Nanobody mutations against a Bradyrhizobium DUF465 protein

The target is a DUF465 domain-containing protein from Bradyrhizobium.

Target sequence: MDRTMFQQHLAMAERHVALSEKHLLKQEALIAELDRDGHDTADAVELLATMRATQRLHLQDRDRLLTELER

Starting nanobody, numbered sequentially along the chain: EVQLVESGGGLVQPGRSLTLSCAASGFTVSSYIMGWYRQAPGKQRELVAAISLGGTAYADSVKGRFTISRDNAKNSIYLQMNSLRPEDTALYYCARIDVSADGGIHPYWGQGTQVTVSS

Predicted starting complex, target first:
């Protein structure tokens, strides 16, 4: 993978980190609202687990790309 | 057209192993987060494993037993399932896990392959 392709992947990873973190906060707020209103939260909690897993991957990808570009 | 075709499901005894395959077309698997989900009867689909350019993630219930992998030349992903248990019985889906413009998760699913773990 050449340097330009690493830079493009890094920009994408950084965008995904920021967007996914924002969406995580919205999902946590939704779950709190459903719980206060007495609604079932099981589906929303399962989605939150997926969002946390993918955010971890976005962070790992960003960190690896940064390391490759500093070489 | 995005297509995901799962294969490798079947009936197996507890403690045995099975390998699931997913052939993708219409996109390059290494450019996306790819994953395996499963849906047991009466339950919601849950993420089992995911793979990105530089990392993997697993549900706690399968850590140490399942391994996700990618073959870029075949444009495919795999799920190696070891030490299978009856609670692993489910319809297993290959997915491309997109991030929407607002940051949401939008999985694109295959048709699924059934895994049944029973004596």
């Amino acid at each position: 993978m050449d340097r330009t392709m690493f830079q493009q992947h890094l920009a994408m990873a950084e965008r995904h980190v920021a967007l996914s973190e924002k969406h995580l906060l919205k999902q946590e707020a939704l779950i709190a609202e459903l719980d206060r209103d007495g609604h079932d939260t099981a589906d929303a909690v399962e989605l939150l687990a997926t969002m946390r897993a993918t955010q971890r991957l976005h962070l790992q990808d960003r960190d690896r790309l940064l390391t490759e570009l500093e070489r | 057209e995005v297509q995901l075709v799962e294969s490798g499901g079947g009936l197996v005894q507890p403690g045995r192993s099975l390998t699931l395959s997913c052939a993708a077309s219409g996109f390059t698997v290494s450019s996306y987060i790819m994953g395996w989900y499963r849906q047991a009867p009466g339950k919601q689909r849950e993420l089992v494993a995911a793979i990105s350019l530089g990392g993997t993630a697993y549900a706690d219930s399968v850590k140490g037993r399942f391994t996700i992998s990618r073959d870029n030349a075949k444009n495919s992903i795999y799920l190696q399932m070891n030490s299978l248990r009856p609670e692993d019985t489910a319809l297993y889906y290959c997915a491309r896990i997109d991030v929407s413009a607002d940051g949401g998760i939008h999985p694109y699913w295959g048709q699924g392959t059934q895994v049944t773990v029973s004596s």

The structures and binding effects described here are computed predictions, and experiments could show something different.

The first mutant, G54D in the binder's CDR2, gives a large predicted loss against the starting design. The G54 backbone hydrogen-bonds to target D61, whereas the mutant has no reliable placement. Repulsion between the new aspartate and D61 is a likely cause.

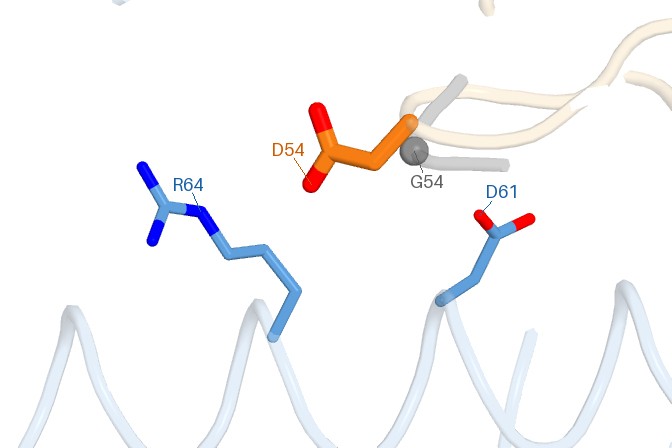
G54D beside target D61 and R64, with the old side chain in gray, the new one in orange and target residues in blue. Throughout, dashed lines are the polar contacts of just the one model drawn; a bond that most other predictions lack is treated as absent in the text.

S52R in CDR2 with D102Q in CDR3 brings a predicted loss. Binder S52 lies against target L57 and hydrogen-bonds to D61. Arginine keeps the L57 contact but bonds to target H58 instead, and binder G54 also loses its bond to D61. Giving up these bonds may outweigh the new one between the Q102 backbone and target H23.

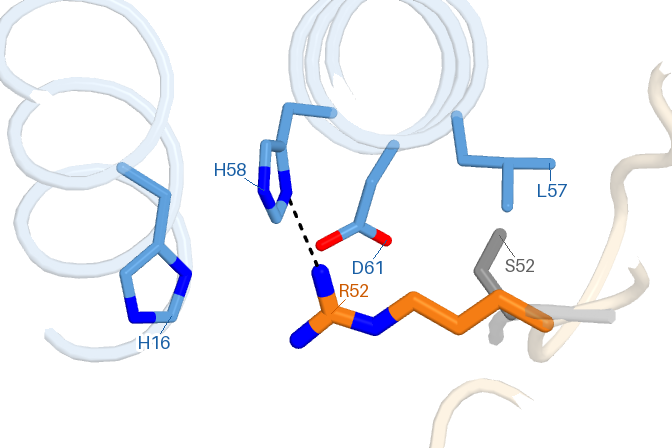
S52R with target H16, L57, H58 and D61.

Pairing I33Q in CDR1 with G103F in CDR3 produces a large predicted loss. Binder I33 rests on target T54 and L57, while G103 only grazes target L19, S20 and H23. The mutant's pose is uncertain; either a polar group on that patch or a ring replacing glycine could be responsible.

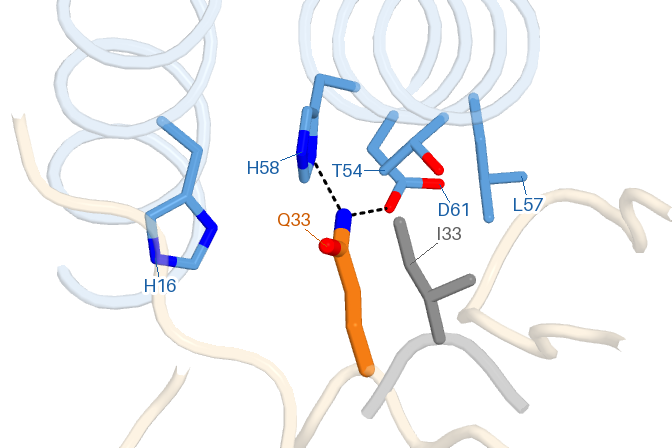
I33Q among target H16, T54, L57, H58 and D61.

G55A with V99I is a predicted loss. Binder G55 sits at the edge of target L57, Q60 and D61, and V99 contacts target H16. Each mutation adds just one carbon, which hints at limited room, but there is no dependable structure to check.

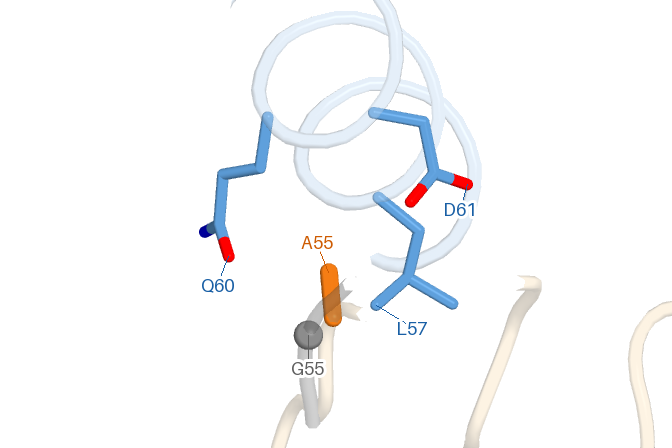
G55A near target L57, Q60 and D61.

For S52E with S100R, the predicted loss is large. Binder S100 only brushes target L19, while S52 bonds to target D61. The mutant cannot be placed reliably, though glutamate would plausibly crowd and repel the aspartate that serine engages.

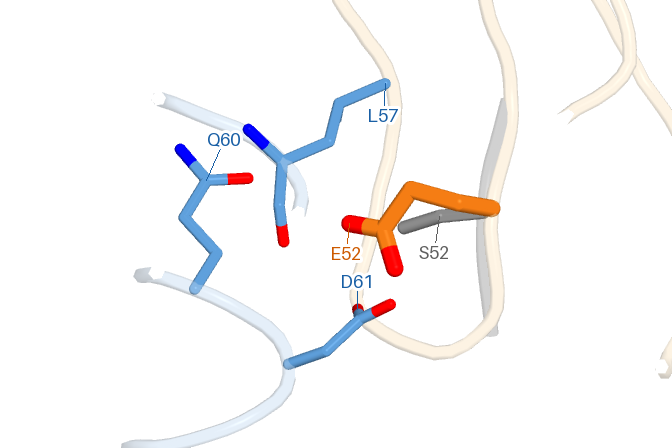
S52E laid onto the earlier design's pose, with target L57, Q60 and D61.

A57D in CDR2 yields a predicted gain and becomes the current lead. Alanine touches only target L57; aspartate also reaches target A53 and R56, forming a salt bridge with the arginine. Another salt bridge appears between binder framework residue R45 and target E46. Better charge pairing and wider contact probably explain the gain.

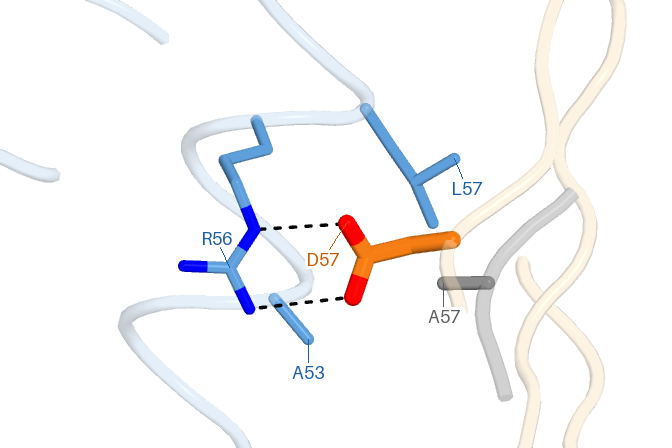
A57D facing target A53, R56 and L57.

Combining L53A with the reversion D57A leads to a predicted loss. The salt bridge to target R56 disappears, as do binder L53's faint contacts with target H9, D61 and R64. Binder S52 and G54 also lose their bonds to D61, so the cost may extend beyond the missing charge. D57 stays.

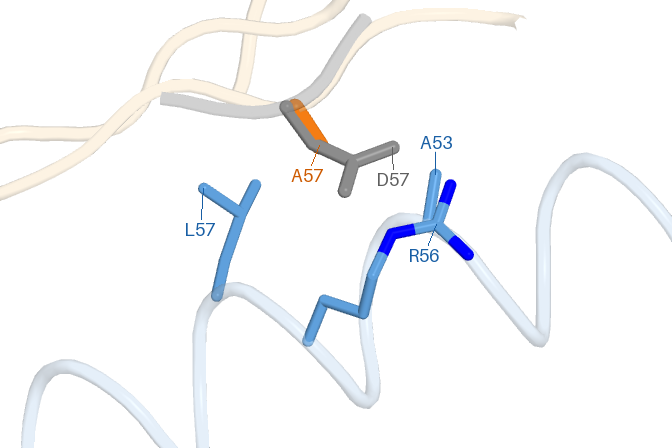
D57A with target A53, R56 and L57.

S52E together with I97M shows a large predicted loss. In the current lead, binder I97 contacts target T50 and S52 bonds to target D61; the mutant has no trustworthy pose. Both S52E mutants fare alike, which points toward the glutamate without isolating it.

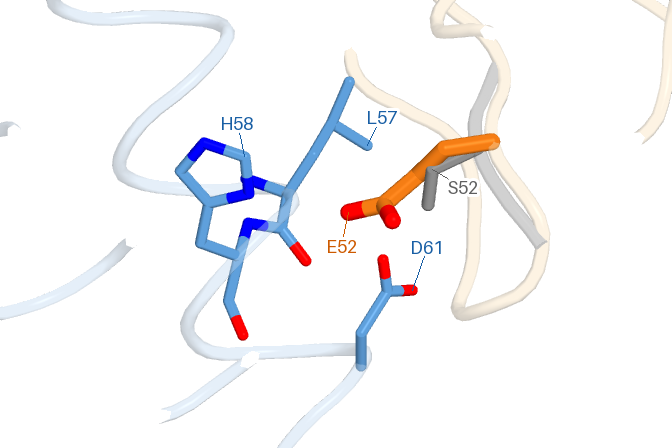
S52E overlaid on the earlier design's pose, beside target L57, H58 and D61.

G54R with A101R gives a predicted gain, and both join D57 in the current lead. Binder R54 keeps the backbone bond to target D61, adds one to R64, lies along D61, R64, L65 and E68, and forms a salt bridge with E68. Binder R101 retains alanine's backbone bond to target R15 but brings like charges together. The contacts suggest that position 54 contributes more, although neither mutation is tested alone.

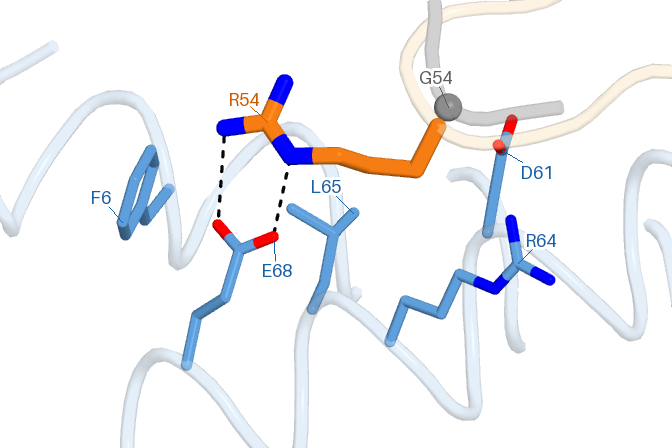
G54R with target F6, D61, R64, L65 and E68.

D57F with D102S leaves predicted binding essentially unchanged, and neither is kept. Phenylalanine still covers target A53, R56 and L57 without the salt bridge, and binder position 102 keeps its backbone bond to target H23. The ring's packing may make up for the lost charge pair.

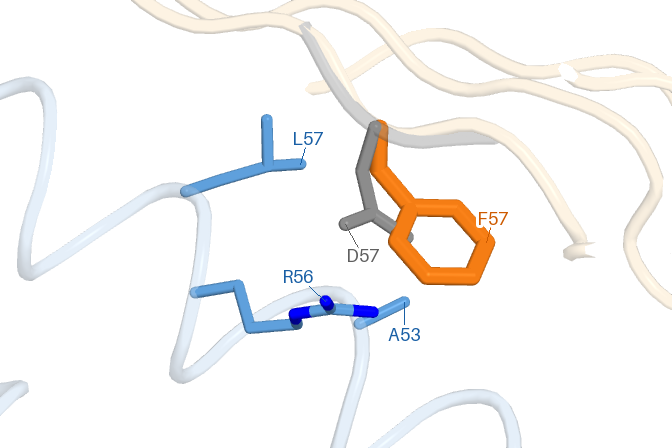
D57F against target A53, R56 and L57.

S52M with V99T results in a large predicted loss. Binder S52 normally bonds to target D61, and V99 nestles against target H16 and H58. Methionine removes a hydroxyl at one site and threonine introduces one at the other, but without a credible pose the cause remains open.

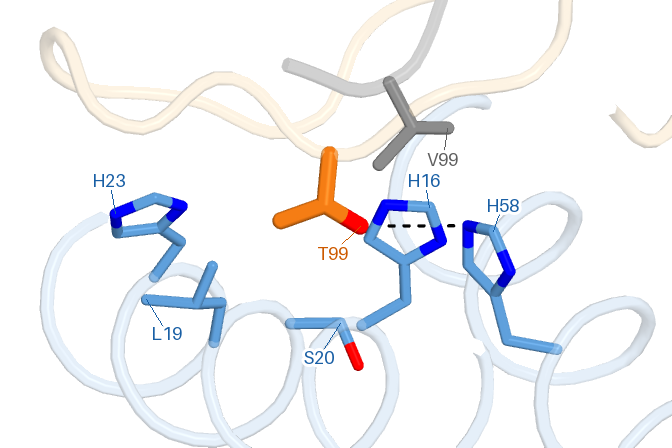
V99T among target H16, L19, S20, H23 and H58.

R54F with T56Y makes a predicted gain, and this mutant becomes the current lead. Binder F54 keeps the backbone bond to target D61 and lies on R64 and L65, giving up the salt bridge to target E68. Binder Y56 makes the same backbone bond to target Q60 as threonine. A ring may suit L65 and the aliphatic stem of R64, but the contacts do not clearly explain the gain.

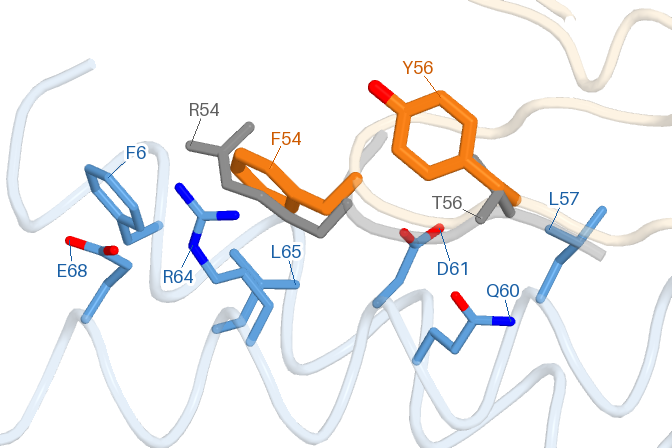
R54F and T56Y with target F6, L57, Q60, D61, R64, L65 and E68.

With G55W and G104T, there is a large predicted loss. Glycine 55 bonds to target D61 through its backbone; tryptophan spreads over target L57, Q60, D61 and R64, while T104 makes no lasting contact. The binder shifts, separating its I33, Y37 and Q44 from target T54, T50 and A42, respectively. Added local contact seems to come at the expense of the overall fit.

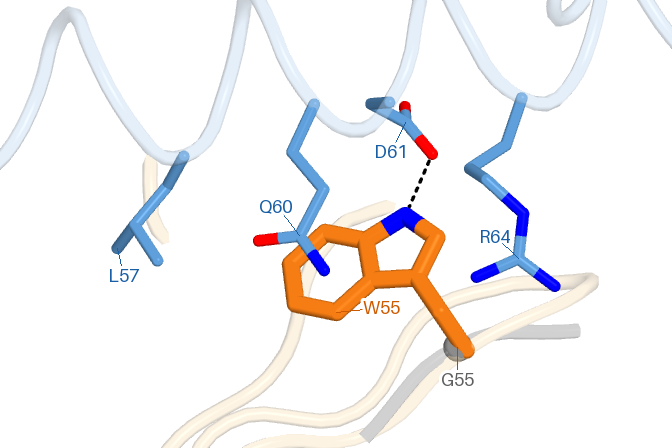
G55W with the old binder laid onto the new pose, near target L57, Q60, D61 and R64.

F54L makes no appreciable difference to predicted binding, so F54 stays. Leucine likewise rests on target R64 and L65 and keeps the backbone bond to D61, adding one to R64. This site appears to accept a hydrophobic side chain whether or not it is aromatic.

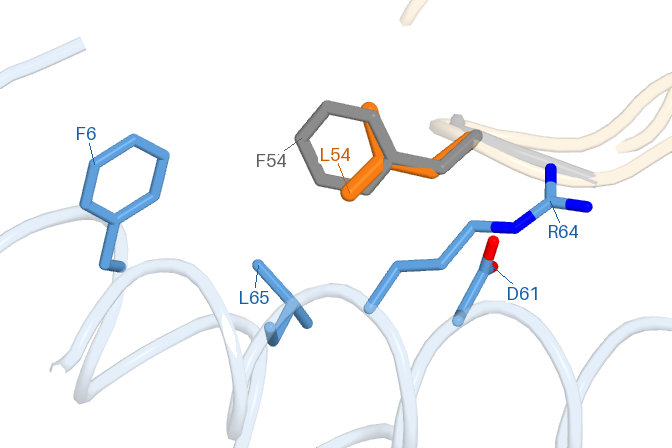
F54L beside target F6, D61, R64 and L65.

I51V with R101E is predicted to be about level with the current lead and is not carried forward. Either residue at binder position 51 only skims target L57. E101 removes the like-charge pairing with target R15 and keeps the backbone bond to it, suggesting that side-chain charge matters little here.

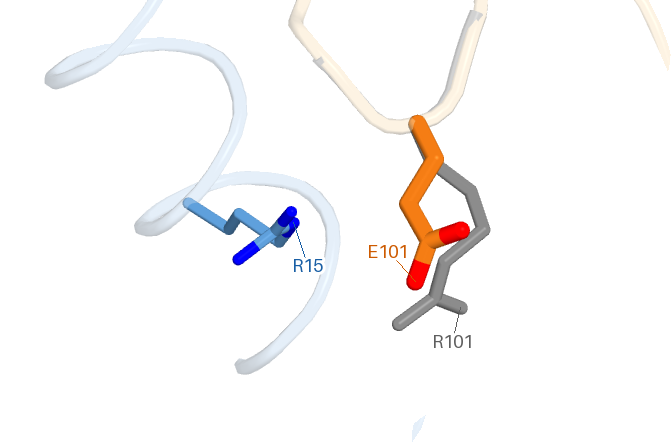
R101E next to target R15.

Y56Q with D57N causes a large predicted loss. Binder position 56 loses its backbone bond to target Q60, and the salt bridge to target R56 becomes a hydrogen bond. Backbone bonds from binder G55 to target D61 and binder R101 to target R15 also vanish. Either mutation could underlie this wider loosening.

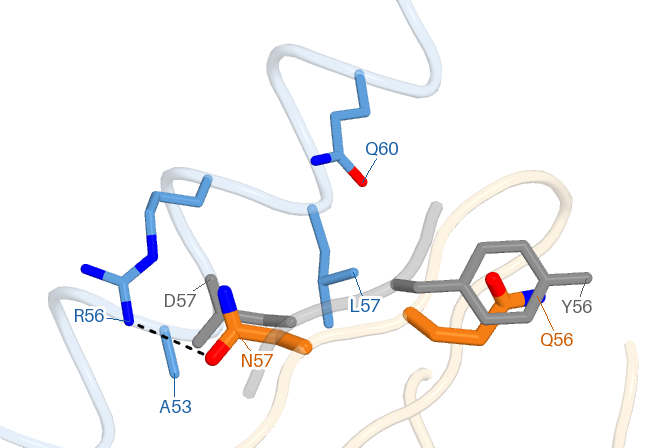
D57N and Y56Q with target A53, R56, L57 and Q60.

D57T with G103E comes out as a predicted loss. Threonine hydrogen-bonds to target R56 in place of the salt bridge and no longer reaches target A53, while E103 hardly meets target H23. Binder Y37 loses its bond to target T50, and the E46 residues of the two chains come close, so poorer framework contact may contribute.

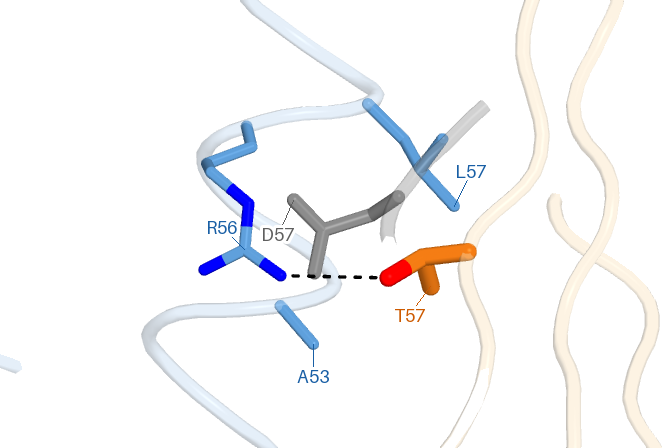
D57T near target A53, R56 and L57.

F54W with I105L registers a predicted loss. Tryptophan keeps phenylalanine's contacts and extends to target M1 and F6, but binder L53 loses touch with target M1 and H9. Binder L105 trades target L47 for T50 while staying on M51 and T54. The larger ring may displace L53, or leucine may fit less well than isoleucine.

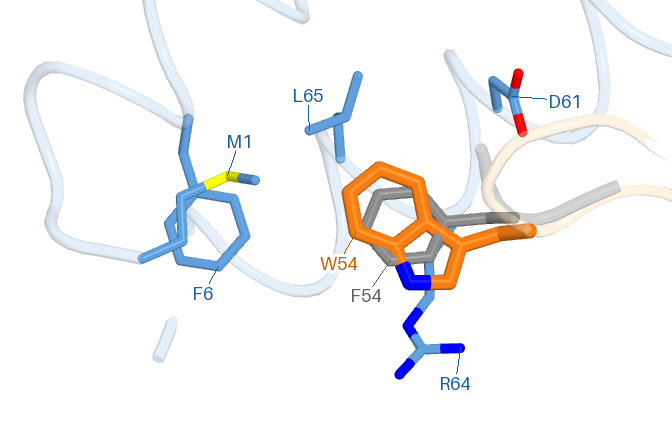
F54W among target M1, F6, D61, R64 and L65.

S52M with D57W incurs a large predicted loss. The mutations remove the binder side chains that hydrogen-bond to target D61 and pair with target R56, and no reliable pose emerges. S52M is a suspect given its earlier showing, though tryptophan's bulk could also matter.

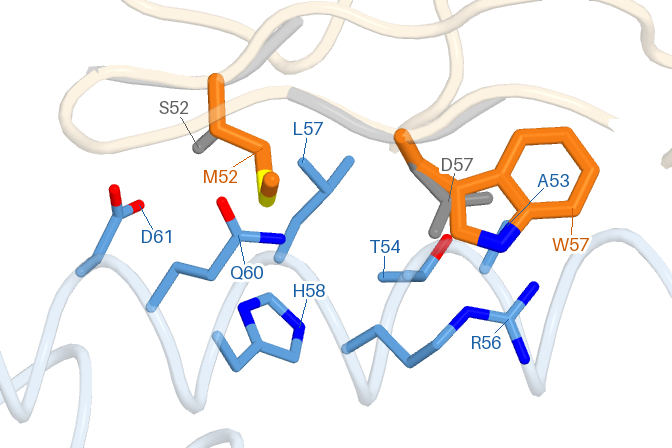
D57W and S52M laid onto the earlier design's pose, with target A53, T54, R56, L57, H58, Q60 and D61.

The best design carries G54F, T56Y, A57D and A101R, a large predicted gain over the start with a confidently modelled interface.

Final sequence: EVQLVESGGGLVQPGRSLTLSCAASGFTVSSYIMGWYRQAPGKQRELVAAISLFGYDYADSVKGRFTISRDNAKNSIYLQMNSLRPEDTALYYCARIDVSRDGGIHPYWGQGTQVTVSS

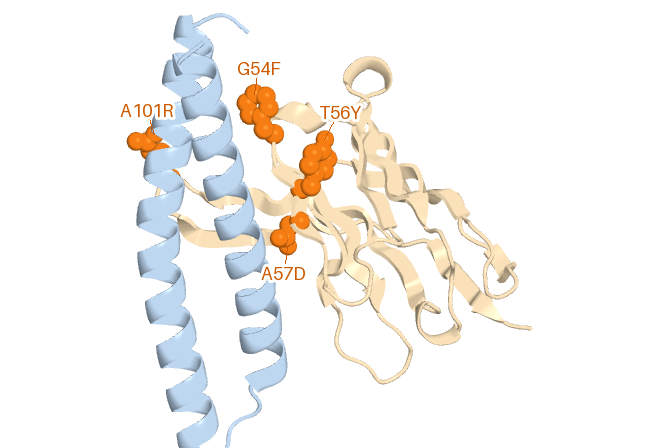
The whole final complex, with the target in pale blue, the binder in pale orange and side chains that differ from the start as orange spheres.

The predictions favor a binder whose CDR2 sits closely against the target helix bearing L57 and D61. Binder S52 and the backbone at 54 and 55 hydrogen-bond to D61, and the backbone at 56 bonds to target Q60. Binder position 54 does well with phenylalanine or leucine over target R64 and L65. Position 57 favors aspartate opposite target R56, although phenylalanine is comparable in one double mutant.

Around this core, the favored designs keep binder I33, L53, I97, V99 and I105 hydrophobic, with I33 on target T54 and L57 and I105 on target L47, M51 and T54. Binder framework residues Y37, Q44 and R45 add polar contacts to target T50 and E46. Binder positions 101 and 102 bond through the backbone and appear tolerant of different side chains.

The predictions argue against aspartate at binder position 54. With less certainty, because the mutations come in pairs, they also disfavor larger residues in place of S52, G55 or G103, and alanine, asparagine, threonine or tryptophan in place of D57.